The target is an acyl carrier protein from Actinomycetes, possibly a single domain of the full protein.

Target sequence: MANEKPSEAEILAGLAEIVEEVAGVEADEVTADKSFVDDLDIDSLSMVEIAVQAEDRFEVKIPDNELANLKTVGDAVSYVSKNA

Its binding site is mostly helical, with hydrophobic L45, V48 and V52 among polar S44 and Q53 and acidic E49, E55, D56 and D64. Loops contribute D43, I62 and P63.

The binder, a 93-residue minibinder, meets this site with its third and fourth helices.

Starting sequence: QSEEEELEELIEAYFKDDKTYSKPLKEVFEEALEIIKDPKKDIKTYSDFLSKVLKSAKEEFDKASPEEQLELLRIIRLILRIFKKAIRKAAKQ

Predicted complex (target, then binder):
């Protein structure tokens, strides 16, 4: 049975797919410990694209002030998990 | 409606100074506003246009000041939200 609320593993997999599509980073490199900026070299425009795609896919809202706080992939997984 | 009004205001504010380097981006943003006014557009039209918006924004982004970059990010985020919503509605047809 598909969960109405996604697990953290499902959220990570979905975020990895989004990051790969937007930024060209291989999905298997997108792990919870990676920093979007420092480790994956993701720029501000790409972060906006990733955020909007995540909002749409997981049916969450990421306010601008929260987006600035999501520095690692794990931060984004945690936020989506708490707010989905 | 308030998102569409907010988008118009942000675009107008962004281009109120002389922005000859921004002319291609201005045309794309004005086209976005026209597309938003016509709710009968199909999924492909919205998707193709989002690609055009992102390409045009990327070409202008590095030329913009840090303040202009923040304004661009707000505009792009709002266009993406509006067009993604329109794509979802069209997909329900």
């Amino acid at each position: 049975m598909a969960n109405e609320k996604p697990s953290e593993a499902e959220i990570l997999a979905g975020l990895a797919e989004i990051v790969e599509e937007v930024a060209g980073v291989e999905a298997d490199e997108v792990t919870a410990d990676k920093s979007f900026v420092d480790d994956l070299d993701i720029d501000s425009l790409s972060m906006v694209e990733i955020a909007v795609q995540a909002e749409d896919r997981f049916e969450v809202k990421i306010p601008d002030n929260e987006l600035a706080n999501l520095k690692t992939v794990g931060d984004a997984v945690s936020y989506v998990s708490k707010n989905a | 409606q308030s998102e569409e009004e907010e988008l118009e205001e942000l675009i107008e504010a962004y281009f109120k100074d002389d922005k000859t380097y921004s002319k291609p981006l201005k045309e794309v943003f004005e086209e976005a506003l026209e597309i938003i006014k016509d709710p009968k557009k199909d999924i492909k039209t919205y998707s193709d246009f989002l690609s055009k918006v992102l390409k045009s924004a990327k070409e202008e982004f590095d030329k913009a000041s840090p303040e202009e970059q923040l304004e661009l990010l707000r505009i792009i985020r709002l266009i993406l939200r509006i067009f993604k919503k329109a794509i979802r509605k069209a997909a329900k047809q």

Every structure and binding outcome here is a computed prediction, not a measurement. Each round changes the binder and compares the result with the incumbent, the best design so far.

## Round 1

What follows from L to H at position 54, R to I at 77 and R to S at 81? The variant is far inferior by the score, with no reliable pose. In the incumbent, L54 on helix 3 touches the target's E49. On helix 4, both arginines form salt bridges with the target's E55, and R77 also pairs with D64, lies against V48 and hydrogen-bonds to the I62 backbone. Losing both positive charges probably matters.

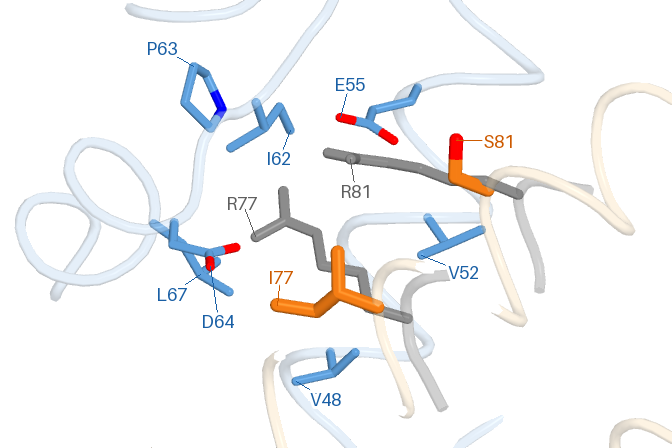
R to I at 77 and R to S at 81 near the target's E55 and D64, with old side chains gray, new ones orange and target residues blue. Throughout, dashed lines are the polar contacts of just the one model drawn; the text counts only contacts that most of the models share.

## Round 2

How does L to N at position 54 fare with L to E at 80? The predicted effect is strongly negative, and the pose is uncertain. L80, on helix 4, normally rests against the target's E49 and V52. Glutamate would put acid beside acid and remove hydrophobic cover, a plausible cause.

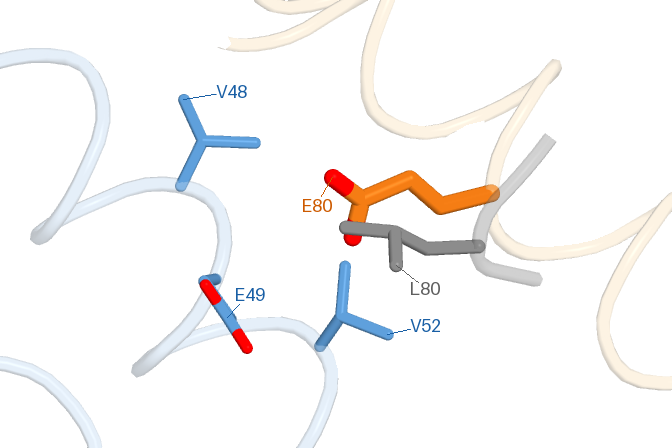
L to E at 80, with the target's V48, E49 and V52.

## Round 3

What about L to I at position 54, K to Q at 58, L to K at 73 and K to L at 84? The score is essentially level, so the incumbent stays. I54 and Q58 preserve contacts with the target's E49 and L45, respectively. On helix 4, K73 keeps the target's V48 but loses S44 and L45, while L84, like the lysine, only grazes V52 and Q53.

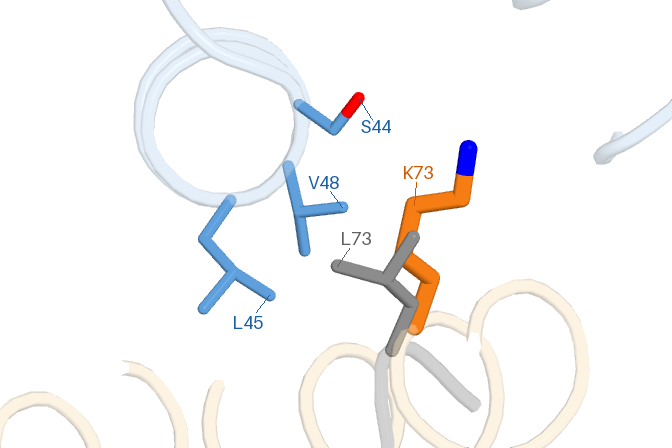
L to K at 73, with the target's S44, L45 and V48.

## Round 4

What comes of I to V at position 76 with K to L at 84? This pair is superior by the score and carries forward. V76, on helix 4, still touches the target's L45. Where lysine only brushed the target's V52, Q53 and D56, leucine now settles against all three. That packing may explain the gain, although neither change is tested alone.

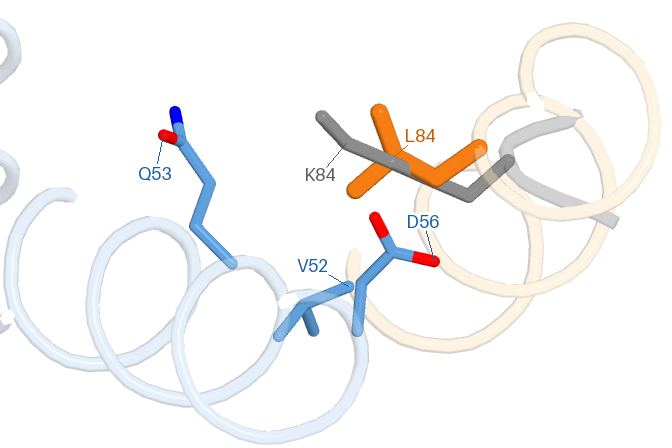
K to L at 84, with the target's V52, Q53 and D56.

## Round 5

How do A to K at position 57 and R to F at 77 perform? They are far inferior by the score and yield no dependable pose. A57, on helix 3, only skims the target's L45, and lysine might crowd it. Phenylalanine cannot reproduce R77's salt bridges or hydrogen bond.

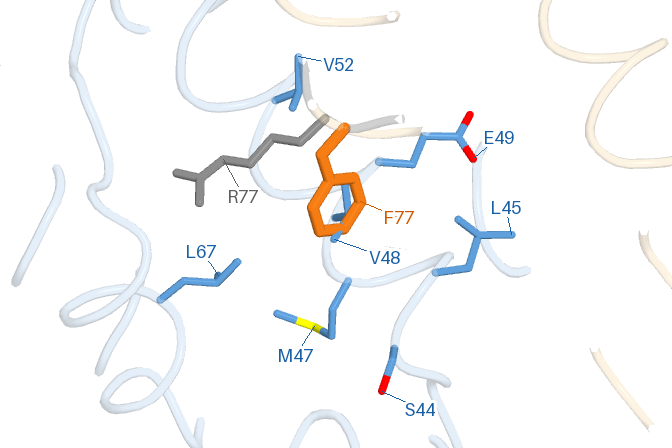
R to F at 77, laid onto the earlier design's pose, with the target's L45, V48 and V52.

## Round 6

What happens with Q to S at position 1, F to H at 61, R to L at 77 and L to K at 84? The predicted effect is negative. Position 1 makes no steady contact, and H61, on helix 3, loosens its hold on the target's S44. L77 retains only the target's V48, and K84 only V52. The binder's R81 takes over the bonds to the target's I62 backbone and D64, and A57 meets L45, apparently without making up the loss.

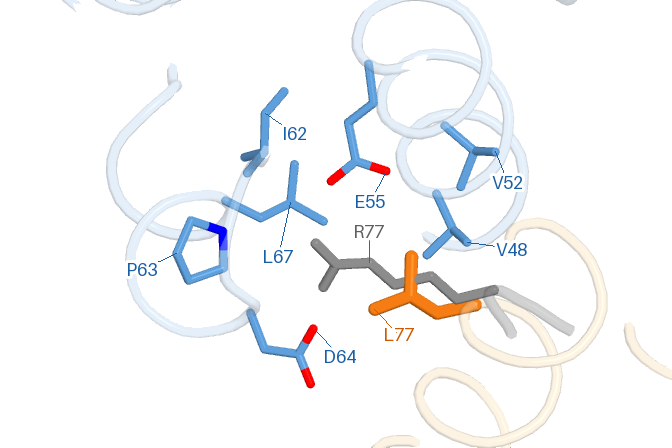
R to L at 77, with the target's V48, E55, I62 and D64.

## Round 7

Where do K to Y at position 58, V to M at 76, R to H at 81 and L to N at 84 lead? To a design far inferior by the score, with no trustworthy pose. Larger side chains replace K58 and V76, both near the target's L45, while R81's salt bridge and L84's hydrophobic surface are removed. Any of these could contribute.

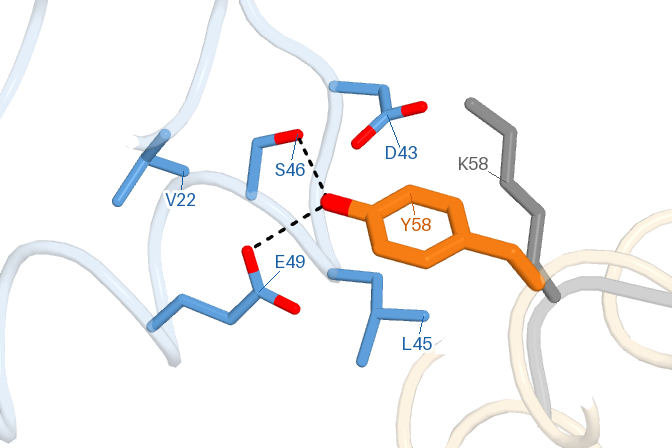
K to Y at 58, with the target's D43, L45 and E49.

## Round 8

What results from A to S at position 57, V to T at 76, L to Y at 80 and R to Q at 81? The predicted effect is sharply negative, again without a reliable pose. Two hydroxyls arrive near the target's L45, tyrosine may be too bulky against E49 and V52, and glutamine offers E55 no charge.

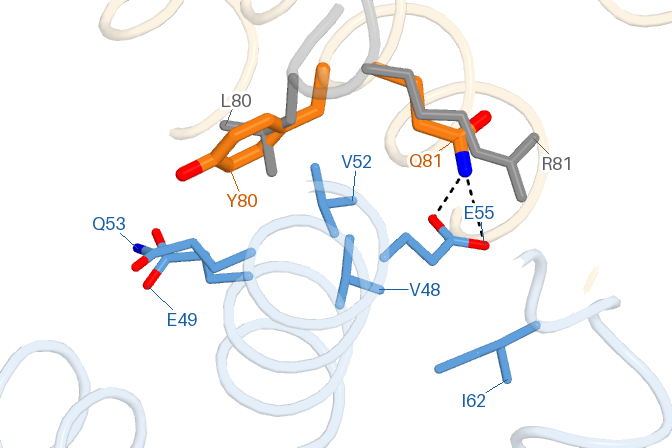
L to Y at 80 and R to Q at 81, with the target's E49, V52 and E55.

## Round 9

How does L to N at position 54 do alongside R to Y at 77? By the score, it is inferior. Y77 spreads over the target's V48, A51, V52, E55, I62 and D64, hydrogen-bonding to E55 and the I62 backbone, but forms no salt bridges. N54 nearly loses the target's E49. Broad contact may be a poor substitute for charge, though the two changes cannot be separated.

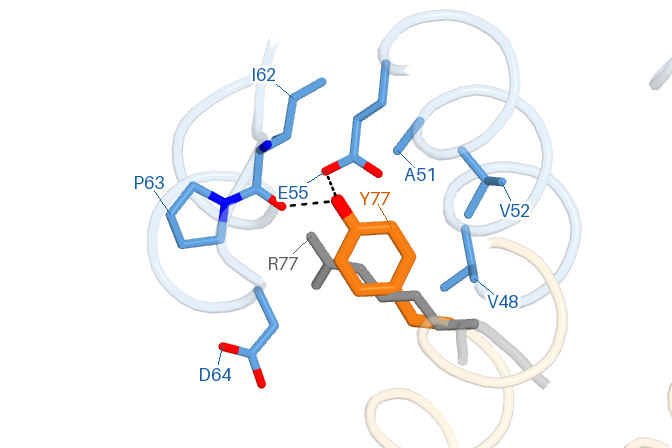
R to Y at 77, with the target's A51, E55, I62 and D64.

## Round 10

What is the effect of L to E at position 73, R to L at 77 and R to K at 88? It is predicted to be strongly negative, leaving the pose unresolved. In the incumbent, L73 covers the target's S44, L45 and V48, and R88, on helix 4, pairs with the target's D56 and E59. Losing R77's bonds while shortening residue 88 may weaken the hold on these acids; E73's part is unclear.

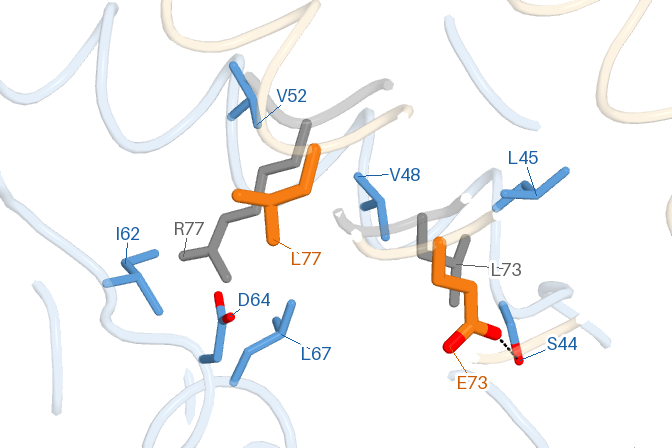
R to L at 77 and L to E at 73, with the target's S44, V48 and D64.

## Round 11

What do L to M at position 54, E to N at 68 and K to A at 85 bring? The predicted effect is positive, and all three enter the incumbent. Flexible methionine keeps leucine's contact with the target's E49 and also reaches L45. Positions 68 and 85 have no lasting target contact before or after, so M54 is the likeliest contributor, though not isolated.

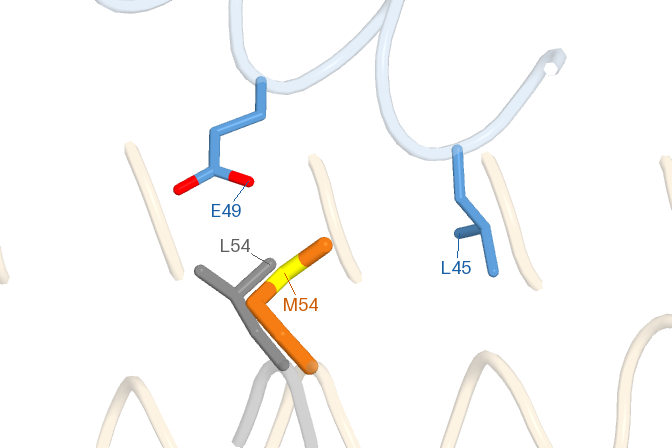
L to M at 54, with the target's L45 and E49.

## Round 12

How about K to D at position 58, F to H at 61 and L to V at 73? This set is far inferior by the score. K58 lay against the target's L45, whereas D58 sits near the target's D43, inviting repulsion. The shorter V73 scarcely reaches the target's S44, L45 and V48. Both losses may outweigh H61's firmer contact with L45.

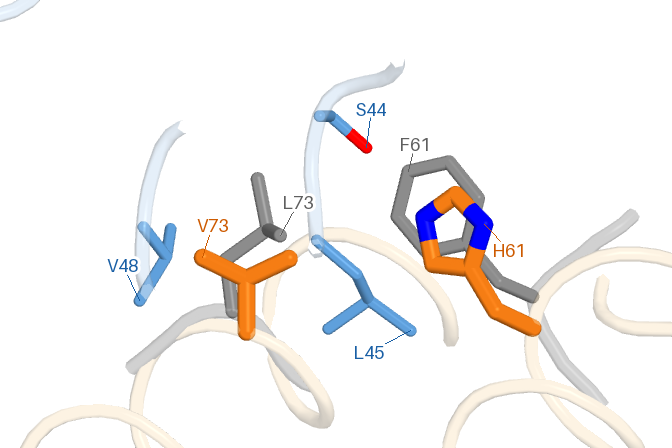
L to V at 73 and F to H at 61, with the target's S44, L45 and V48.

## Round 13

What follows R to Q at position 77 with R to I at 88? A large negative effect is predicted. Q77 still touches the target's V48 and hydrogen-bonds to D64, and I88 leans on the target's D56. Yet neither forms a salt bridge, suggesting that these acids favor charged partners.

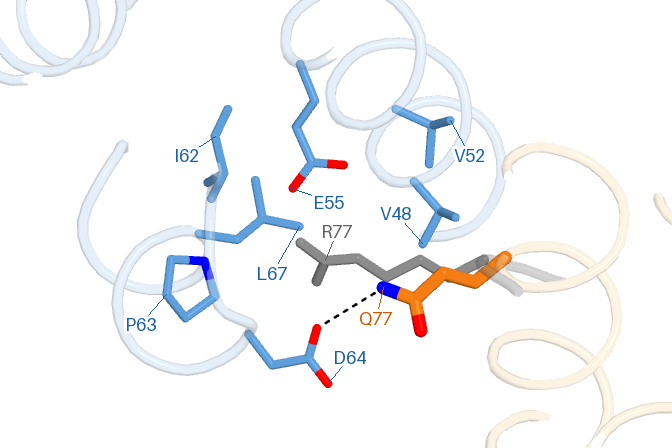
R to Q at 77, with the target's V48, E55 and D64.

## Round 14

How do M to A at position 54, A to G at 57, R to K at 77 and R to Q at 81 compare? Together they are inferior by the score. K77 keeps the target's V48, I62 and D64 but misses E55, to which Q81 now offers a hydrogen bond instead of a salt bridge. The binder's positions 54, 57, 73 and 76 all withdraw from the target's L45, although its L50 gains E49. Charge pairing and packing both thin out.

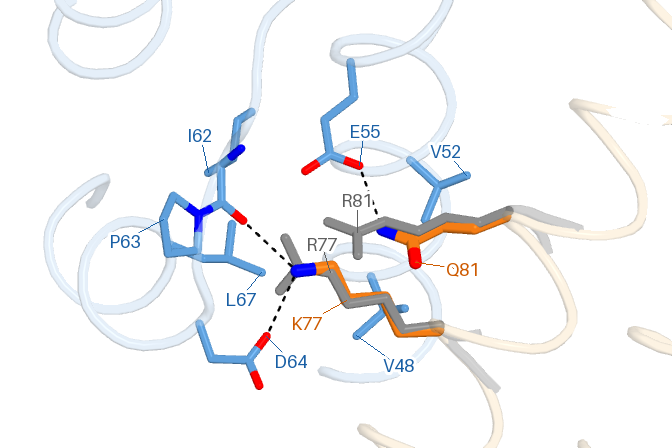
R to K at 77 and R to Q at 81, with the target's E55, I62 and D64.

## Round 15

What does R to I at position 77 do with L to V at 84? The predicted effect is negative. I77 touches only the target's V48, and V84 keeps V52 while trading Q53 for D56. Contact with V48 also passes from the binder's L73 to L80. The missing arginine bonds are the likelier cost.

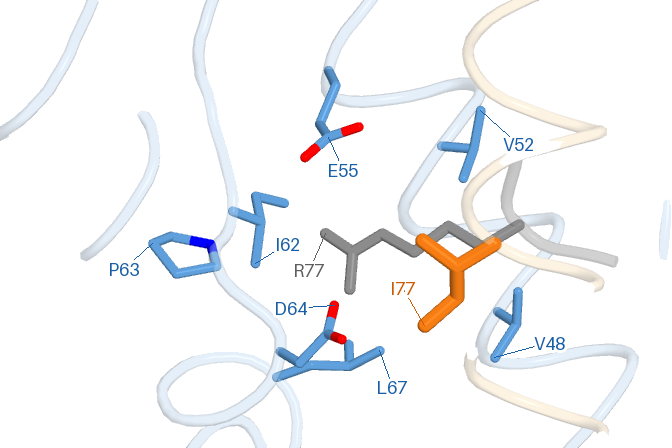
R to I at 77, with the target's V48, E55 and D64.

## Round 16

What comes of T to V at position 20, F to H at 61, L to E at 73 and A to L at 86? The result is superior by the score and becomes the incumbent. Positions 20 and 86 make no steady target contact. H61 and E73 both gain hydrogen bonds to the target's S44; H61 also presses on L45, and E73 preserves leucine's packing against S44, L45 and V48. These bonds may outweigh a new, close approach of the binder's D62 to the target's like-charged D43. Both changes appeared separately in inferior designs, so context seems to matter.

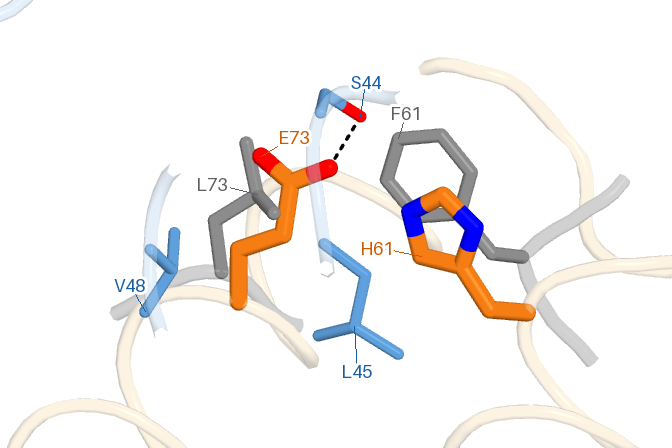
L to E at 73 and F to H at 61, with the target's S44, L45 and V48.

## What the target wants

The best design combines the changes from rounds 4, 11 and 16. It is far superior to the start by the score, with a confidently predicted interface.

Final sequence: QSEEEELEELIEAYFKDDKVYSKPLKEVFEEALEIIKDPKKDIKTYSDFLSKVMKSAKEEHDKASPENQLELERIVRLILRIFLALIRKAAKQ

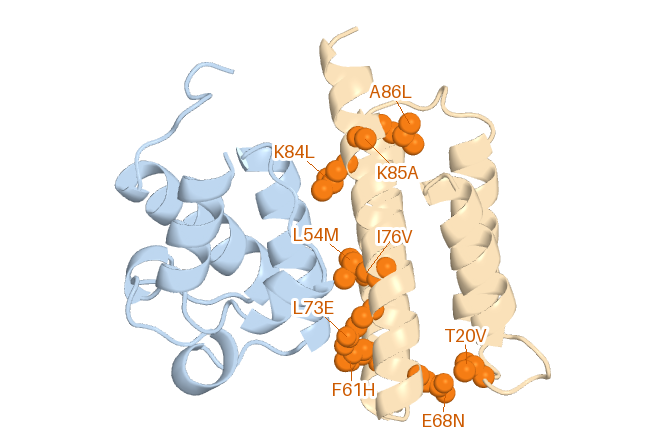
The whole final complex, with the target pale blue, the binder pale orange and side chains that differ from the start as orange spheres.

The predictions favor arginines facing the target's acids: binder R77 for E55, D64 and the I62 backbone, R81 for E55, and R88 for D56. Every variant replacing one of them is inferior, though each carries other changes too.

They also favor moderately sized hydrophobic side chains, with binder M54 and V76 on the target's L45, and L80 and L84 around its V52. Binder K58 adds further contact with L45. At the target's S44, the preferred arrangement pairs binder H61 and E73, which hydrogen-bond while still packing.

The predictions argue against removing the arginines' charge, putting an acid or a bulky ring at binder position 80, shrinking 54 or 73, or placing an acid at 58, near the target's D43.